Researcher: The target is a lipocalin family protein from Salinimicrobium: MKKYLFLLAAFTLIFFSSCSSDDDNGGEADPIIGTWTLVEASLFDVEGCTEQSFVTLKKGNTGSATFYLQQADCTPQSSSGEWENLGDSRYKLAVPVIGAVEGTVVFTGDDSFTFQTASTGSFTFEKQ

The starting minibinder is: GIAILKKLLKKLKKFLKIAKEYYKEFEDDETEEGEDIKKFIKFLKKVIENLKKIIKKGKNKNIKKIIKMYTFIEILAKLYIEKVEELIKKKNQ

Backbone model:
């Protein structure tokens, strides 16, 4: 329990923006809703079958992500889960393998965004 | 080159052992957590198998790109193991 209090304090700094209860954007469509193709990542090259990777984010905060990696024989590596708009350009999105990750979303027009994370680098997506 | 891939292989094998041990905490394959850990184990086995093949061949003109992707996979695996470790601690409270 005392160890968890220390870890929770560090976690609290990460979750400062999540103190808002503003996930009621369900009445108006969030600009992140859609199906988006992976086009670039900061920690690896998007090449070959990895170019087929995509995320689908739906109204009602459900979504999925599918990665293709040569290192896993180009078999689909999928996860599903809830996404959240945490406010202040912060989002929680499902990442294949590890599940939900918090990061900053920066839109470029209506057709592209970059999801910036502390632990897994950044990912750039384009609307299908 | 190859020496870095051997270090990554050692780390990934260690994570596979840990994942199998942690899976025992979720022996019921009907739980969402148990099924998720099984999927991770399956994924990591494929990754390790392919890394062993690359190391065995030795030469590879794409070795820097291969190291980059396996380094990312090691980050994902470490984070997943930490997530499961927290789930086990909560389960055992």

Modeller: Every structure and binding outcome here is computed, not measured.

Researcher: Is mutating the binder from K to D at position 46 and K to I at 65 a downgrade?

Modeller: Yes, a large predicted downgrade. K46 hydrogen-bonds to target T75, and K65 forms a salt bridge with target E47. The variant has no reliable pose, so the cause is uncertain.

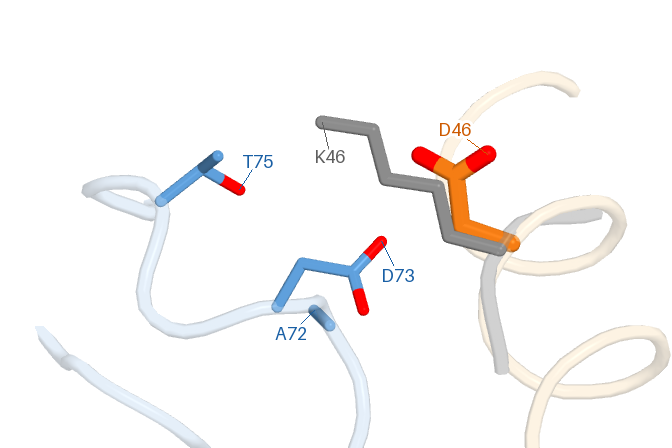
K to D at position 46, overlaid on the earlier pose, with the old side chain gray, the new orange, and target A72, D73 and T75 blue. Only one of the repeated predictions is pictured each time, with dashes for its possible hydrogen bonds; the description keeps to bonds found in a majority of the models.

Researcher: Would K to Q at position 46, L to R at 79 and K to V at 83 loosen the grip?

Modeller: Yes, the predicted grip loosens. Hydrogen bonds to target T75 and the I98 backbone disappear, and R79 loses leucine's packing against target I98 and S119.

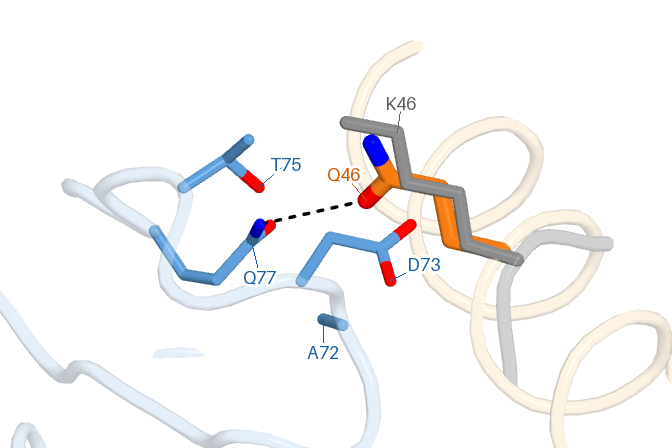
K to Q at position 46, beside target A72 and T75.

Researcher: Gain, loss or no change from F to Y at position 40 and L to Y at 76?

Modeller: A predicted loss. Both tyrosines retain the old packing, and Y76 adds a hydrogen bond to target P96's backbone, so the contacts don't explain it.

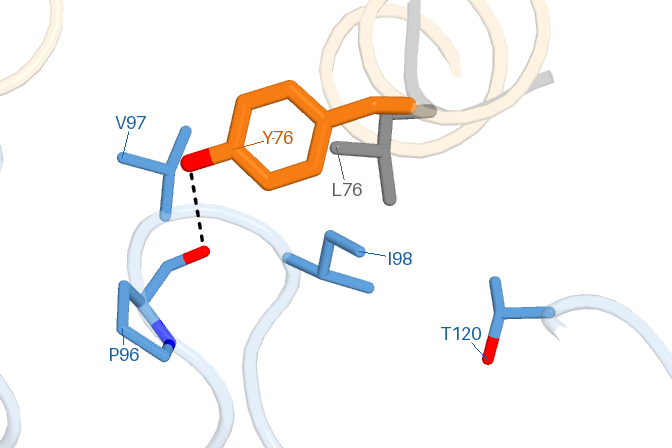
L to Y at position 76, with target P96, V97 and I98.

Researcher: Do F to L at position 72, L to E at 76 and L to V at 79 make a downgrade?

Modeller: Yes, a severe one in the model, with no dependable pose. The original third-helix residues cover hydrophobic target side chains, including L43, F44, V97 and I98. Shrinking two and charging another probably spoils that cover.

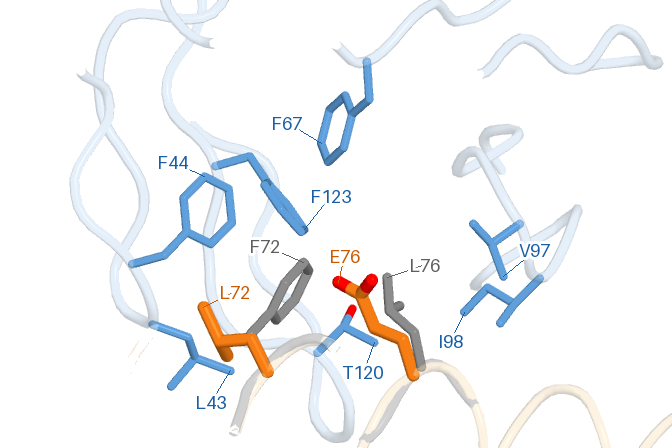
F to L at position 72 and L to E at 76, overlaid on the earlier pose near target F44 and I98.

Researcher: Would K to D at position 46, N to F at 50 and K to I at 68 weaken the hold?

Modeller: Yes, the predicted hold weakens sharply, leaving no trustworthy pose. Phenylalanine cannot reproduce N50's hydrogen bonds to target Q71 and D73, nor isoleucine K68's salt bridge with target D45.

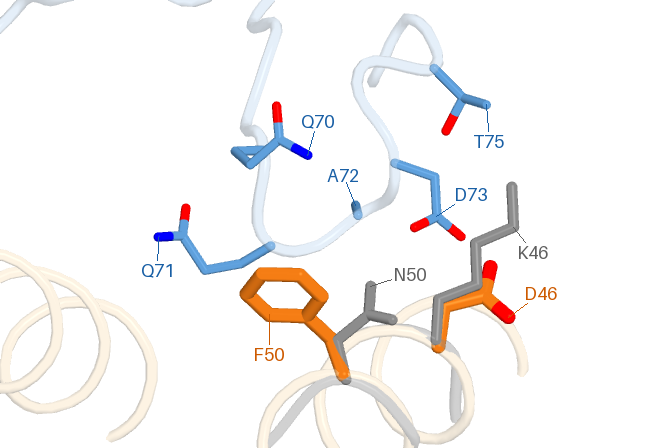
N to F at position 50 and K to D at 46, overlaid on the earlier pose near target Q71 and D73.

Researcher: Gain or loss from K to R at position 65, L to F at 79 and E to D at 86?

Modeller: A predicted loss, which the contacts leave unexplained. R65 adds a salt bridge with target D45, F79 additionally reaches target T120, and position 86 still makes no lasting contact.

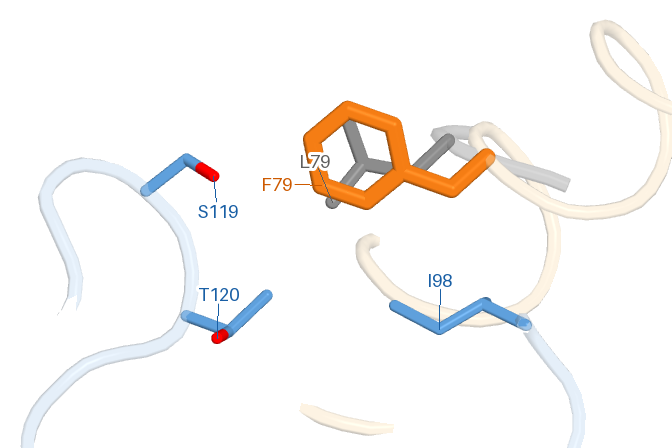
L to F at position 79, beside target I98, S119 and T120.

Researcher: Are F to K at position 40, V to E at 47 and E to D at 86 a step down?

Modeller: Yes, a steep predicted drop, without a credible pose. On the second helix, F40 rests against target V97 and V47 against target Q71. Charges may suit those packed sites poorly.

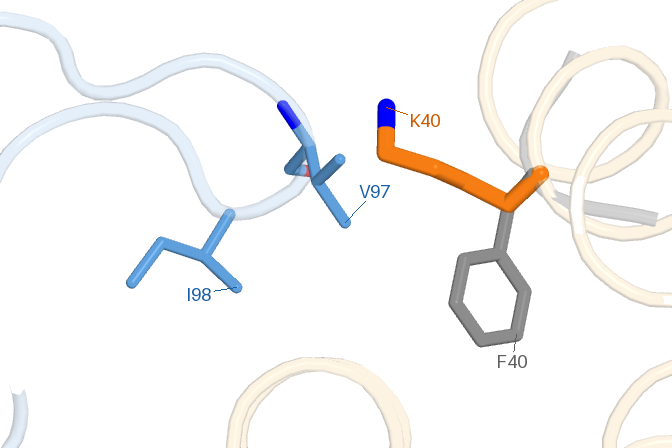
F to K at position 40, overlaid on the earlier pose near target V97.

Researcher: Would K to I at position 65, L to M at 76 and L to I at 79 cost grip?

Modeller: Yes, the modelled grip loosens greatly, and the pose is unresolved. Isoleucine cannot keep K65's salt bridge with target E47, and replacing the leucines may disturb the fit around target I98. The starting design remains the current lead.

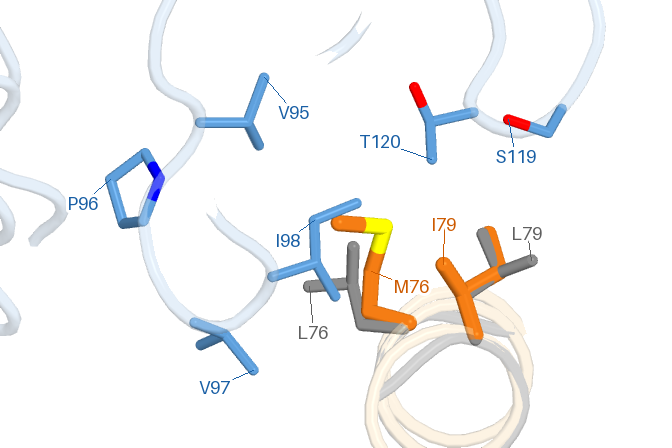
L to M at position 76 and L to I at 79, overlaid on the earlier pose near target V97 and I98.

Researcher: Gain or loss from K to R at positions 68 and 83?

Modeller: A predicted gain, making this the current lead. R68 keeps lysine's contacts with target F44 and D45 and adds a hydrogen bond to the S42 backbone. R83 bonds to the target backbone at A100 as well as I98. Arginine's extra hydrogen-bond donors plausibly help, though neither mutation is tested alone.

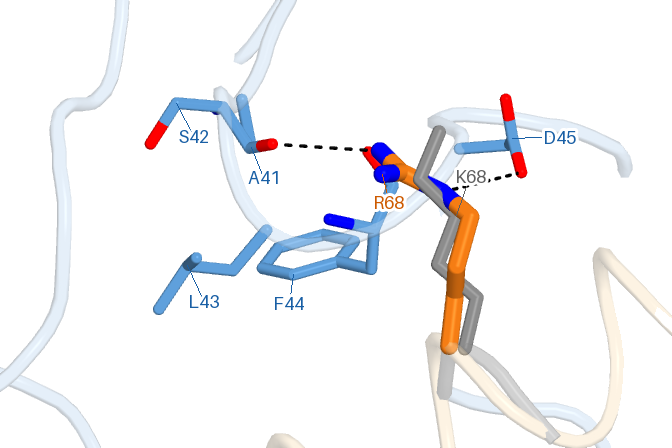
K to R at position 68, with target S42, F44 and D45.

Researcher: Against that lead, are D to G at position 36 and F to R at 72 a downgrade?

Modeller: Yes, a major predicted downgrade. Position 36 makes no stable contact either way. R72 gains a salt bridge with target D45 but loses phenylalanine's packing against target F67, T120 and F123, and the binder shifts. This largely hydrophobic patch seems to prefer the ring.

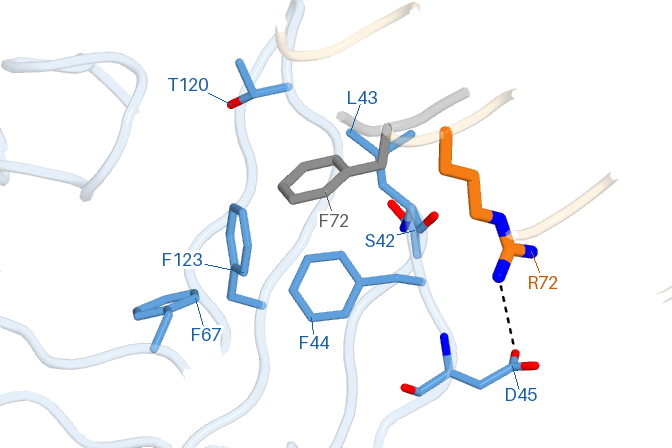
F to R at position 72, among target L43, D45 and F123.

Researcher: Would K to I at position 46, I to V at 48 and Y to K at 80 loosen the grip?

Modeller: No, the predicted grip tightens, and this becomes the current lead. I46 keeps contact with target A72 and trades the T75 hydrogen bond for packing against D73. K80 lies against target V97 and I98 as tyrosine does, presumably using its hydrocarbon stem, while position 48 stays off the interface. The credit cannot be divided.

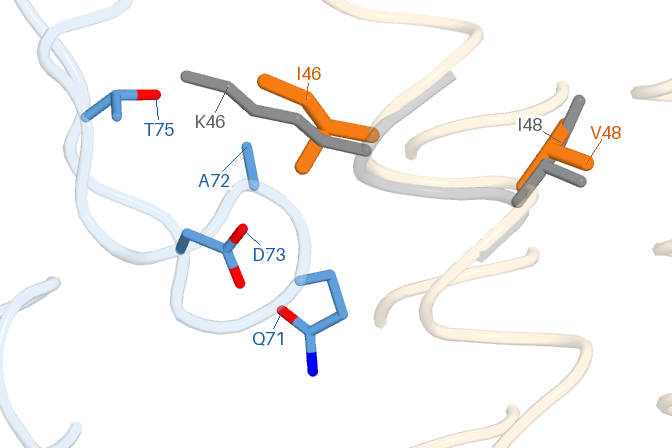
K to I at position 46 and I to V at 48, with target A72 and D73.

Researcher: Gain or loss from F to E at position 72 and L to F at 79?

Modeller: A predicted loss. F79 adds contacts with target S119 and T120, but E72 keeps only target L43, losing F44 and F123. A carboxylate probably fits poorly among those rings.

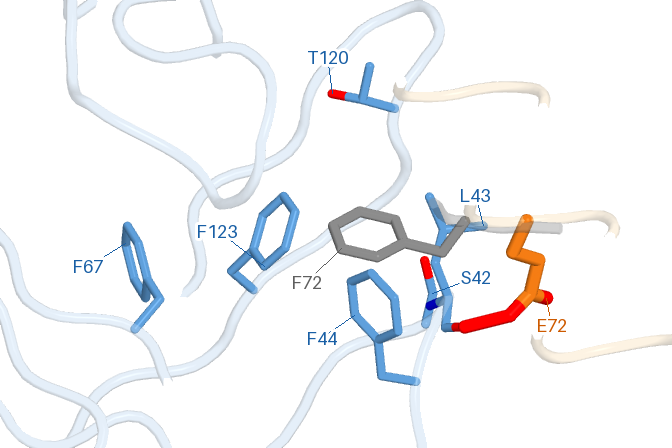
F to E at position 72, near target L43, F44 and F123.

Researcher: Should K to S at position 80 and R to Q at 83 count as a downgrade?

Modeller: Yes, a large one by prediction. S80 only grazes the target, and Q83 loses the bond to target A100 despite gaining some packing. The binder shifts, taking its F40 and F43 off target V97. Longer side chains may steady this end.

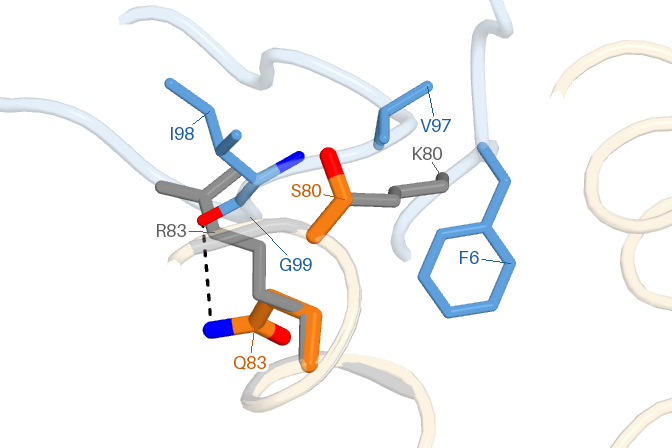
R to Q at position 83 and K to S at 80 near target F6 and I98, with the old binder overlaid on the new pose.

Researcher: Would R to K at position 68, F to L at 72 and R to Q at 83 weaken the hold?

Modeller: Yes, the computed hold is far weaker. K68 keeps the salt bridge with target D45 but loses the backbone bonds to S42 and F44. L72 misses target F123, and Q83 merely brushes target I98 and A100.

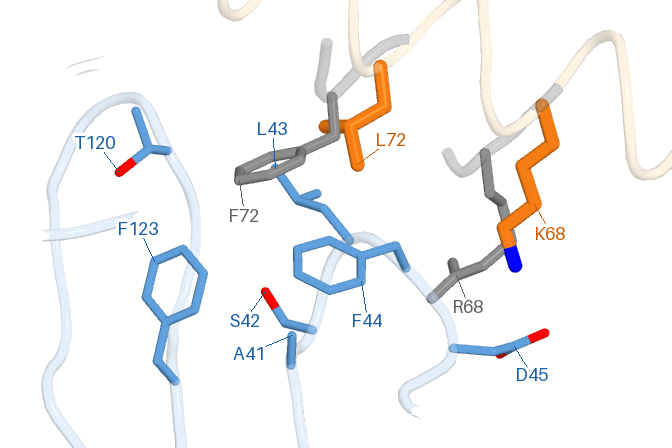
R to K at position 68 and F to L at 72, with target F44, D45 and F123.

Researcher: Gain or loss from E to D at position 74, I to W at 75 and L to Y at 79?

Modeller: A heavy predicted loss. Position 74 stays off the interface, W75 packs more fully against target L43, and Y79 retains target I98. Elsewhere, binder F43, V47 and K65 lose contacts, perhaps because the bulkier rings alter the seating.

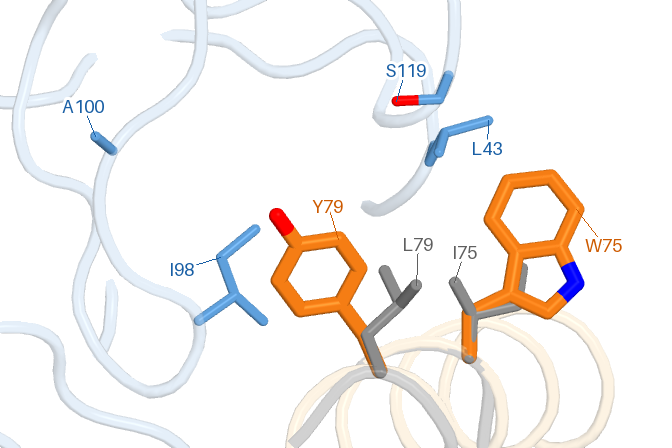
L to Y at position 79 and I to W at 75 near target L43 and I98, with the old binder overlaid on the new pose.

Researcher: Are I to F at position 75 and R to E at 83 a downgrade?

Modeller: Yes, a large predicted downgrade. F75 settles against target S119 and T120, but glutamate's side chain cannot donate arginine's hydrogen bonds to the target backbone at I98 and A100, which may outweigh that packing.

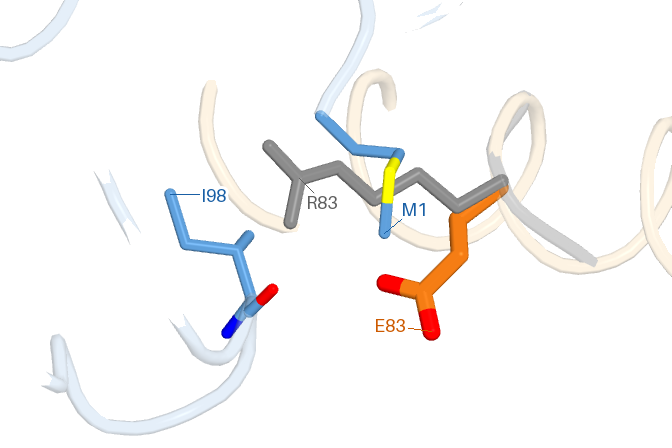
R to E at position 83 near target M1 and I98, with the old binder overlaid on the new pose.

Researcher: Which design comes out best overall?

Modeller: The predicted best carries I46, V48, R68, K80 and R83: GIAILKKLLKKLKKFLKIAKEYYKEFEDDETEEGEDIKKFIKFLKIVVENLKKIIKKGKNKNIKKIIRMYTFIEILAKLKIERVEELIKKKNQ

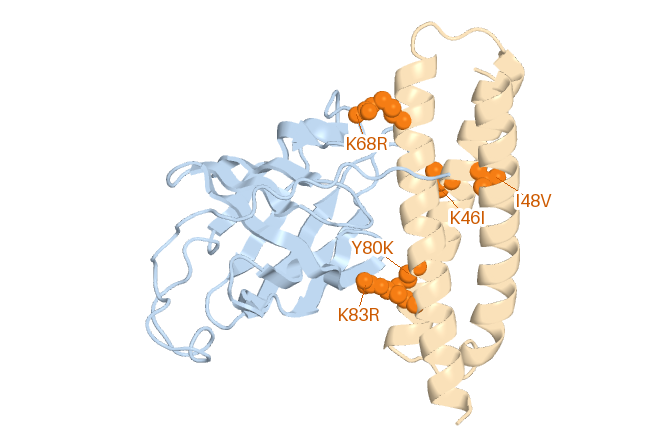
The final complex, with the target pale blue, the binder pale orange and side chains changed from the start as orange spheres.

Researcher: What does this target want from a binder?

Modeller: The predictions favor a hydrophobic center, with binder F72 against target L43, F44 and F123, and binder F40, F43, L76 and L79 around target V97 and I98. At the edges, they favor arginines at 68 and 83 bonding to the target backbone, K65 and R68 pairing with target E47 and D45, and polar N50 beside target Q71 and D73. Isoleucine is accommodated at 46, and lysine at 80.

They disfavor charged or smaller residues at 72, acids at 46 or 83, and replacing the leucines at 76 and 79, even when contacts are added. Because the mutations come in groups, each single-position preference remains an inference.